A minibinder against a Bacillota bifunctional nuclease family protein

The starting design is a 73-residue minibinder that lays two helices against a bifunctional nuclease family protein from Bacillota. All structures and binding outcomes described here come from computation, not from measurement.

The target sequence: MVQVTIERVGLDSTTDQGVIILADLSKTTIIPIWVRTLEASAIALPLQGVVPPRPLTHDLLLEVIKKLGAKVVMVLIRELKDEVFYASLVLDVDGEREEIDCRPSDAMALALRAEAPIYVADSVIMEAGIPAEDSQIQ

The starting design: DRAKLARLLKTAAFFISSAKYAKERDDMEFWYKWGKAAHAVVARAAELLGVNEVKKTLEELQEILEEVKRRLQ

This is the structural model for those sequences.
């Protein structure tokens, strides 16, 4: 699996589409993940430094996780099947790892708030990855 | 596969739009980056469709990328 960062979020409410642009740490590969606008906005707000006056759903969810004594270890975008992306939220609960199936959007929204690493499986990179480097001069 | 092609085409449109936005702001680094991403996506779509339908678009993108590359040097 490869660690990624969220490089950009695109929103288009007129078509109810958003896109999360992931890049590996070397910035040689881009992985675009299409989602609905509301899903993308949950990721875009913290990236833009927007702090809402009241906690939103993902803020509350992270607080519940913490209050129950668990920790967000990482998230993994583990599979692309039939053009649907599947993700895992990996928690540490009393020294044991628990893996929870979730949408990539929710996983990434939590990872940003928890400052947890985001990973993409090698199979997903092979299927959906786009090269972003020019090997000749640059 | 129609679903994969649809995803590639809207991804290409997003990167092309992003490159145009960067060009309008004289952001040459992002203009080149998003133009290169657009070219890669259009090339992958061409493999699914057959060469003729996207060949003109690929040639136009390549010309834009070469112009940006010259300005960065």

On the binder's first helix, Phe14 nestles among the target's Arg8, Gly10, Val19, Ile21 and Trp34, all on strands. Binder Lys10 and Thr11 hydrogen-bond to target Gln17 and Trp34 respectively, while binder Lys4 and Arg7 form salt bridges with target Glu127 and Glu83. The second helix reaches the target's Glu7 and the stretch from Gly129 to Asp134. Each mutant is made from, and compared with, the best design so far, called the parent sequence. Mutations are always in the binder.

The first mutant changes alanine 3 to leucine, where Ala3 rests against Glu83 in a target loop. Computed binding is about the same, and the mutation is not kept. Leu3 touches the same glutamate, so the extra hydrocarbon seems to find nothing new to cover.

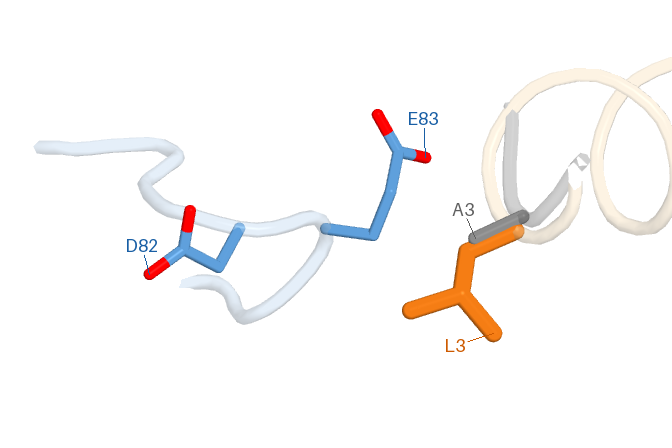
Alanine 3 to leucine near target Asp82 and Glu83, with the old side chain gray, the new one orange and target residues blue. Here and below, any dashes link polar atoms that lie close in one sampled model; the text follows the consensus of the predictions, so the two can differ.

Next come phenylalanine 14 to methionine, lysine 36 to isoleucine and alanine 40 to tryptophan. Phe14 covers the strand patch around target Val19, Lys36 lies against target Glu133 and Asp134, and Ala40 grazes target Ile130 and Pro131. This mutant is inferior by the score. It cannot be placed reliably on the target, so its contacts are unknown, and no single mutation can be blamed.

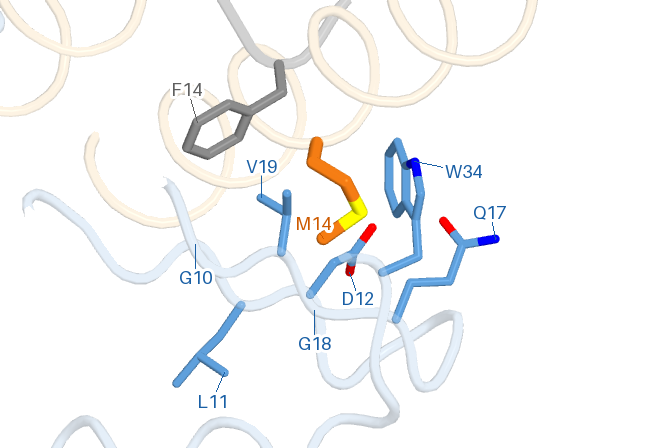
Phenylalanine 14 to methionine, with target residues including Gly10, Val19 and Trp34.

Another mutant combines alanine 13 to glutamine, serine 18 to glutamate and alanine 37 to tyrosine. Ala13 has no lasting contact, Ser18 just reaches target Arg8, and Ala37 brushes target Ile30 and Ile130. Computed binding goes up, and all three mutations enter the parent sequence. Glu18 forms a salt bridge with target Arg8, Tyr37 settles against target Ile30 and Ala132, and Gln13 stays unengaged. Binder Trp34 also meets target Arg8, and binder Lys36 hydrogen-bonds to the backbone of target Glu133. Charge pairing and fuller packing plausibly help, though their shares cannot be separated.

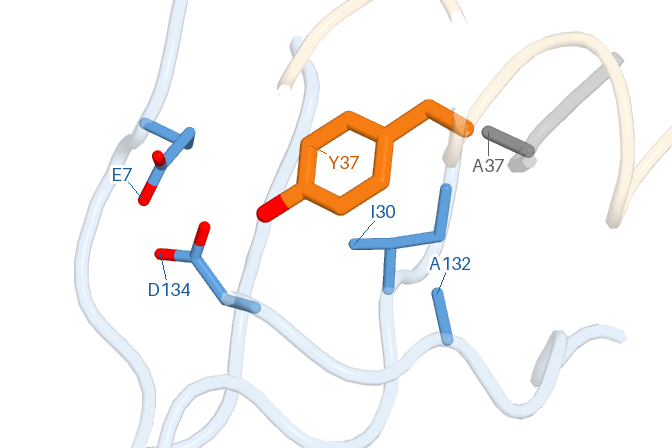
Alanine 37 to tyrosine, with target Glu7, Ile30, Ala132 and Asp134.

Glutamate 18 to serine, glutamate 29 to lysine and tyrosine 37 to serine follow together. Glu18 pairs with target Arg8, Tyr37 covers target Ile30 and Ala132, and Glu29 has no regular partner on the target. The combination is predicted to be harmful and is dropped. No dependable binding arrangement emerges. The serines are probably too short to keep the earlier contacts, although the charge reversal may also matter.

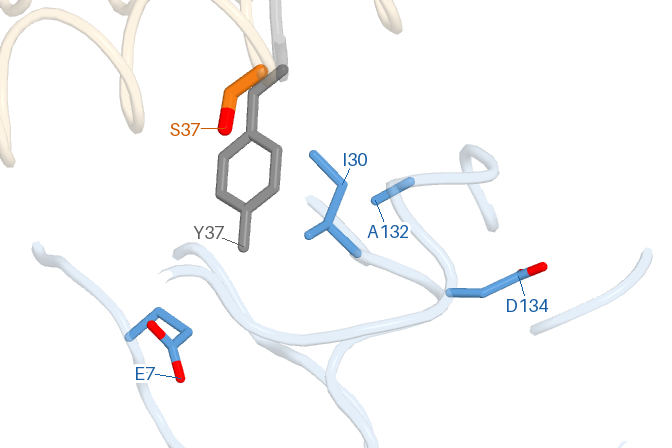
Tyrosine 37 to serine, with target Glu7, Ile30, Ala132 and Asp134.

Tryptophan 31 to tyrosine alters a second-helix residue that makes no persistent contact with the target. By the score, the mutant is level with the parent sequence, which stays. Tyr31 finds no partner either, which may explain the indifference, though the hydrogen bond from binder Lys36 to target Glu133 disappears.

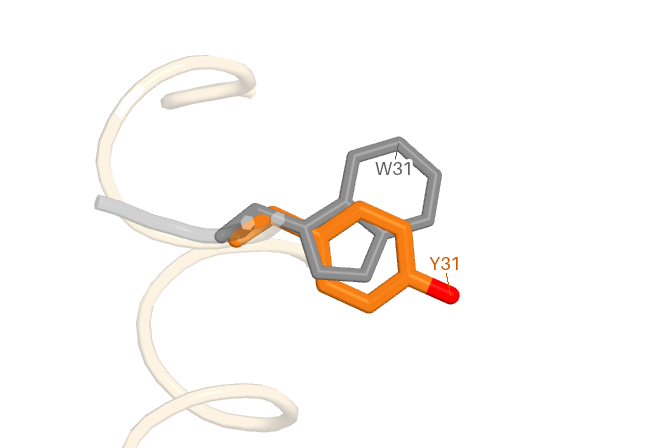
Tryptophan 31 to tyrosine, with no target residue near enough to draw.

On the first helix, lysine 4 to histidine replaces a side chain that now hydrogen-bonds to the backbone of target Glu127. The mutation is predicted to be harmless but is not adopted. His4 only skims target Glu83 and Glu127, and binder Lys36 again loses its hydrogen bond. Neither bond appears to contribute much in this arrangement.

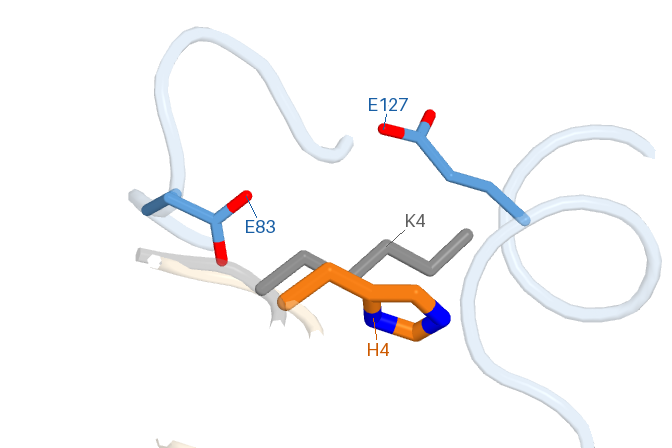
Lysine 4 to histidine, with target Glu83 and Glu127.

Lysine 10 to leucine changes a residue that hydrogen-bonds to target Gln17 and lies along both it and target Trp34. Computed binding hardly moves, so Lys10 remains. Leu10 keeps the tryptophan contact but gives up the glutamine, and binder Phe14 loses touch with target Trp34. Leucine may be standing in for the hydrocarbon stem of lysine.

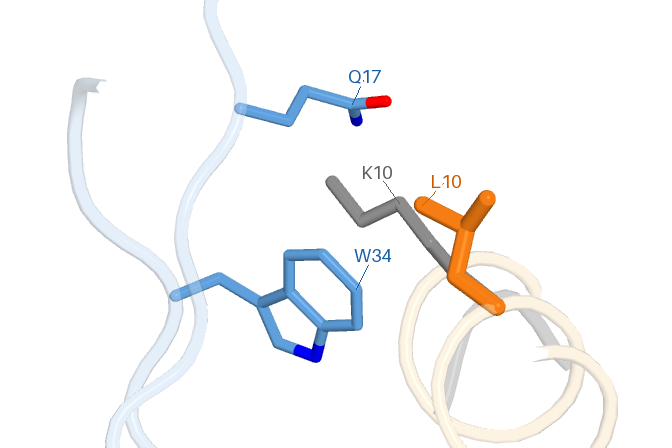
Lysine 10 to leucine, with target Gln17 and Trp34.

Phenylalanine 14 to alanine acts on the ring that sits among target Arg8, Gly10, Val19, Ile21 and Trp34. Computed binding goes down, and the parent sequence is retained. The mutant has no trustworthy placement on the target. A methyl group presumably cannot cover the largely nonpolar patch that the ring spans.

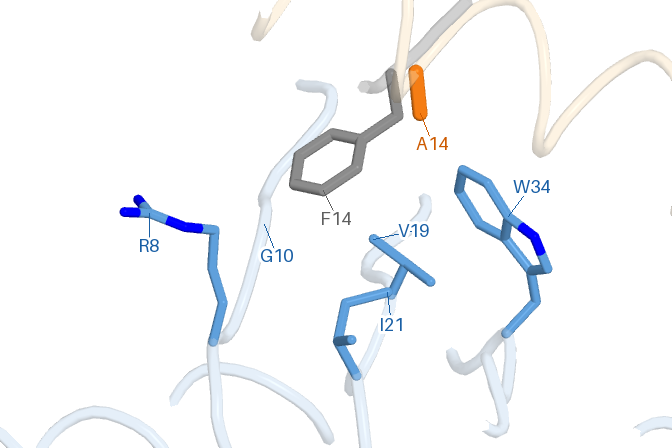
Phenylalanine 14 to alanine, with target Arg8, Gly10, Val19, Ile21 and Trp34.

Alanine 45 to glutamate alters a second-helix residue with no lasting target contact. The mutant is far superior by the score and becomes the parent sequence. Glu45 has no stable contact either, but the binder shifts on the target. Binder Phe14 gains target Leu11 and Asp12 while leaving Ile21, and binder Arg7 now presses against target Glu83. The salt bridges from binder Glu18 to target Arg8 and from binder Lys33 to target Glu7 are lost. The effect may be indirect, through this repositioning, but the contacts do not show why glutamate causes it.

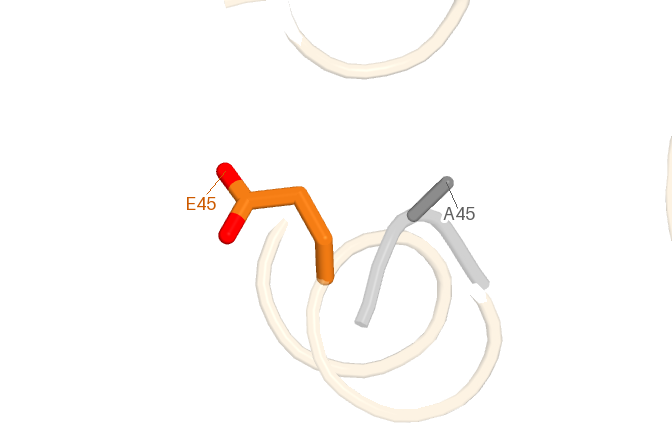
Alanine 45 to glutamate, with the old binder laid onto the new pose and no target residue near enough to draw.

The next mutant carries lysine 10 to histidine, phenylalanine 14 to asparagine and alanine 38 to leucine. Lys10 engages target Gln17 and Trp34, Phe14 now spans target Gly10, Leu11, Asp12, Val19 and Trp34, and Ala38 meets target Ile130. Computed binding falls steeply, and the set is discarded. His10 and Leu38 keep their predecessors' partners, whereas Asn14 touches target Trp34 and hydrogen-bonds to the backbone of target Leu11. Contacts elsewhere come and go, with binder Lys4 losing its salt bridge to target Glu127. Reduced nonpolar cover at position 14 is a likely cause, though it is not isolated here.

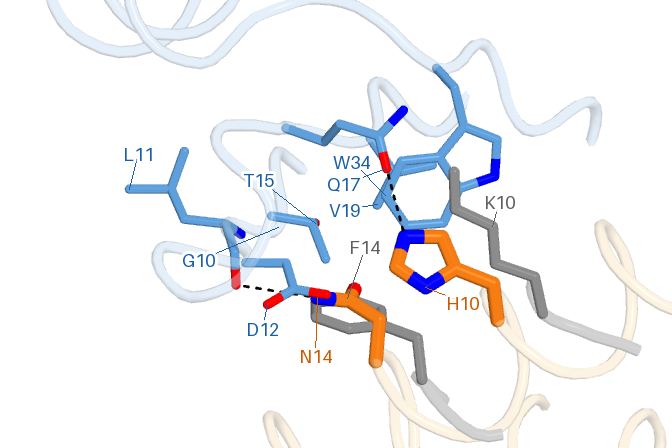
Phenylalanine 14 to asparagine and lysine 10 to histidine, with target residues including Leu11, Gln17, Val19 and Trp34.

Phenylalanine 30 to asparagine replaces a ring lying across target Glu7 and Arg8. The mutation is predicted to be very harmful and is left behind. Asn30 makes no lasting contact, and the binder moves. Its Phe14 trades target Leu11 for Ile21, its Glu18 rejoins target Arg8, and its Lys4 loses the salt bridge. This partly resembles the earlier placement, suggesting that Phe30 steadies the newer one, perhaps by resting on the hydrocarbon stems of the charged target residues.

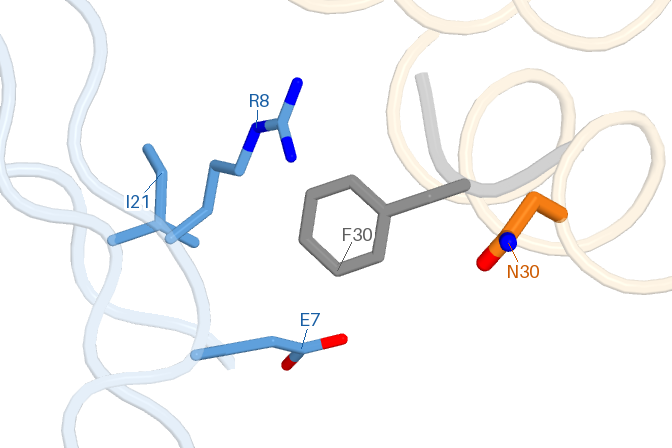
Phenylalanine 30 to asparagine, with target Glu7, Arg8 and Ile21.

Phenylalanine 14 to glycine returns to the residue over target Gly10, Leu11, Asp12, Val19 and Trp34. By the score, this mutant is far inferior, so Phe14 stays. Gly14 scarcely reaches target Trp34, and the salt bridge to target Glu127 passes from binder Lys4 to Arg7. The patch is probably left bare, and glycine may also loosen the helix.

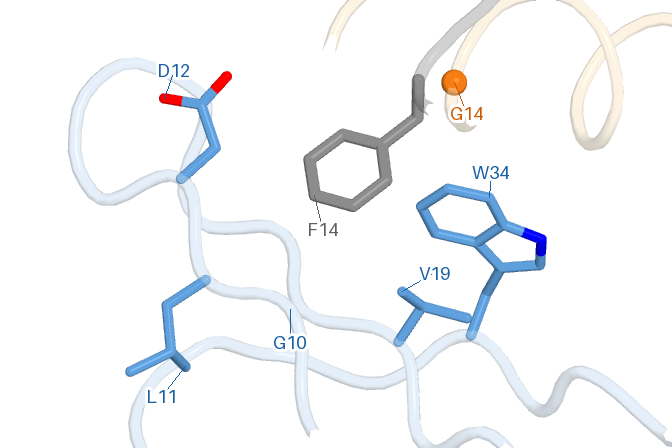
Phenylalanine 14 to glycine, with target Gly10, Leu11, Asp12, Val19 and Trp34.

Lysine 10 to leucine is now joined by threonine 11 to valine and phenylalanine 30 to glutamine. Lys10 contacts target Gln17 and Trp34, Thr11 touches target Pro32 and hydrogen-bonds to target Trp34, and Phe30 covers target Glu7 and Arg8. A large drop in computed binding rules the set out. The predicted placement is too uncertain to read. Losing the Phe30 ring could be enough, judging by the asparagine mutant, and valine also lacks threonine's hydrogen-bonding hydroxyl.

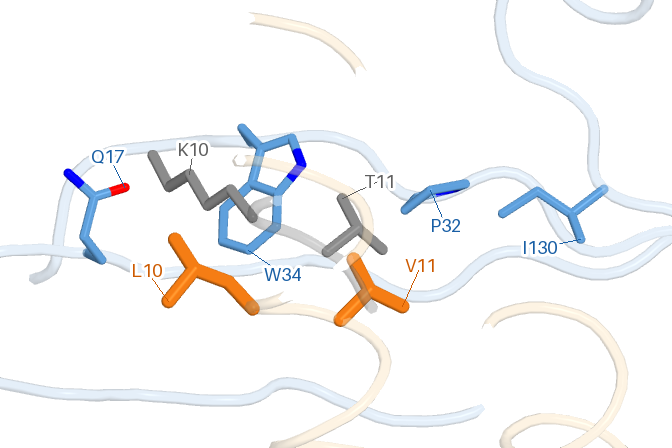
Threonine 11 to valine and lysine 10 to leucine, with target Gln17, Pro32, Trp34 and Ile130.

Another mutant brings together lysine 4 to glutamate, arginine 7 to methionine and lysine 10 to aspartate. Lys4 and Arg7 form salt bridges with target Glu127 and Glu83, and Lys10 hydrogen-bonds to target Gln17. These mutations are predicted to be strongly harmful, and none is kept. No reliable complex is available to inspect, but exchanging three positive charges for two negative ones probably turns attraction to the target's glutamates into repulsion.

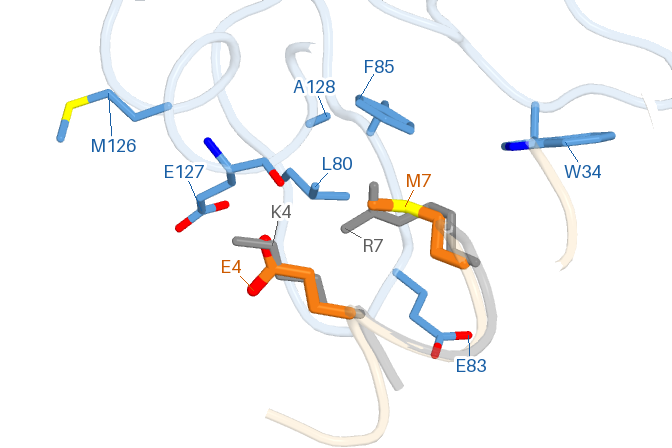
Arginine 7 to methionine and lysine 4 to glutamate, with target residues including Leu80, Glu83 and Glu127.

Phenylalanine 14 to methionine is then made alone, at the ring covering target Gly10, Leu11, Asp12, Val19 and Trp34. Computed binding goes down, leaving the parent sequence in place. Met14 reaches all the same residues, while binder Lys10 adds packing against target Gln17 and binder Lys4 loses its salt bridge. Having the same neighbours does not guarantee the same fit: a flexible chain probably covers this surface less well than a flat, rigid ring.

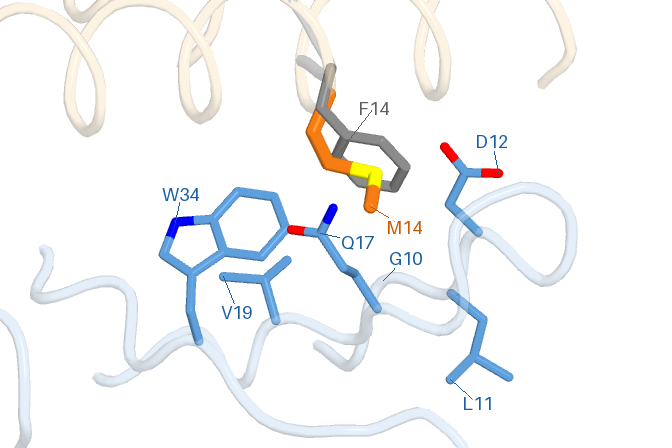
Phenylalanine 14 to methionine, with target Gly10, Leu11, Asp12, Gln17, Val19 and Trp34.

Threonine 11 to tryptophan, tryptophan 34 to isoleucine and alanine 38 to phenylalanine involve both helices. Thr11 contacts target Pro32 and Trp34, the binder's own Trp34 sits among target Thr29, Ile30, Ile130 and Ala132, and Ala38 meets target Ile130. The result is far inferior by the score and is set aside. Trp11 touches target Trp34 without the hydrogen bond, Ile34 retains only target Ile30, and Phe38 stays on target Ile130. The binder shifts, losing its Lys4 salt bridge and Lys10 hydrogen bond. Added bulk at two positions and a gap at the third may together spoil the fit.

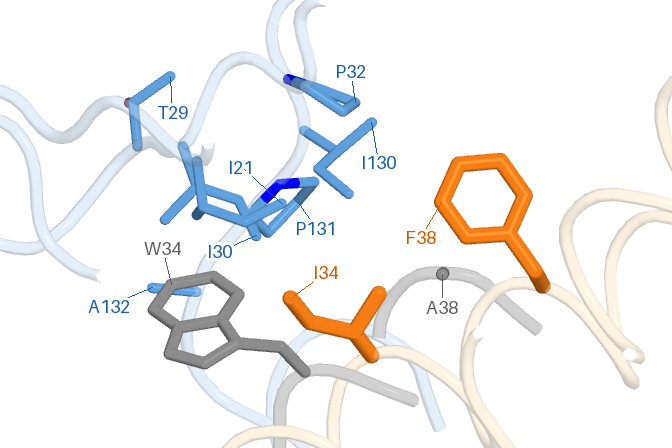
Tryptophan 34 to isoleucine and alanine 38 to phenylalanine, with target residues including Thr29, Ile30, Ile130 and Ala132.

Glutamine 13 to alanine, aspartate 26 to glutamate and tyrosine 37 to histidine form another mutant. Gln13 has no regular target partner, Asp26 grazes target Arg8, and Tyr37 lies against target Ala132 and Glu133. Computed binding is essentially unchanged, and the parent sequence stands. Ala13 and Glu26 make no lasting contact, His37 keeps target Ala132, and binder Trp31 gains target Gly10. A smaller ring seems adequate at position 37, at least in this combination.

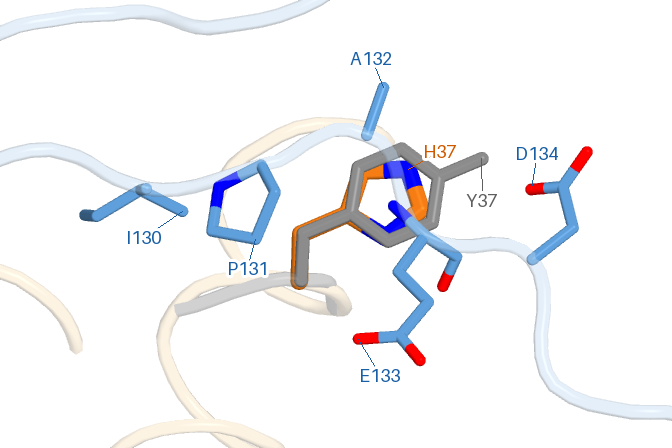
Tyrosine 37 to histidine, with the target stretch from Ile130 to Asp134.

The best design overall carries alanine 13 to glutamine, serine 18 to glutamate, alanine 37 to tyrosine and alanine 45 to glutamate. It is far superior to the starting design by the score, and its interface is predicted with confidence.

The final design: DRAKLARLLKTAQFFISEAKYAKERDDMEFWYKWGKYAHAVVAREAELLGVNEVKKTLEELQEILEEVKRRLQ

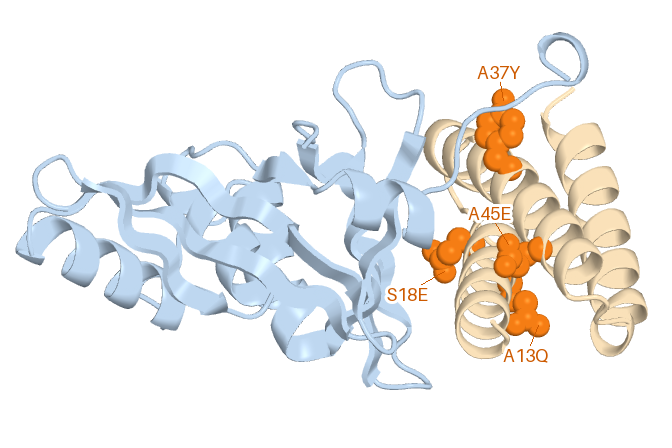
The whole final complex, with the target pale blue, the binder pale orange and side chains that differ from the start as orange spheres.

For this target, the predictions favor an aromatic ring at binder position 14, over target Gly10, Leu11, Asp12, Val19 and Trp34. Methionine, alanine and glycine each lower computed binding there. They also favor phenylalanine over asparagine at position 30, against target Glu7 and Arg8. Glutamate at position 45 brings a large predicted gain without a contact of its own, so positions outside the interface deserve attention too.

Other preferences rest on combined mutations and are less certain. The predictions favor positive side chains at binder positions 4 and 7, facing target Glu127 and Glu83, a side chain at 10 that can lie against target Trp34, and a small hydrogen-bonding residue at 11. On the second helix, they favor tryptophan at 34, a ring at 37 and a small residue at 38, together covering target Ile30, Ile130 and Ala132. They weigh against making the start of the first helix acidic, crowding positions 11 and 38, and replacing the phenylalanines at 14 and 30 with small or polar side chains.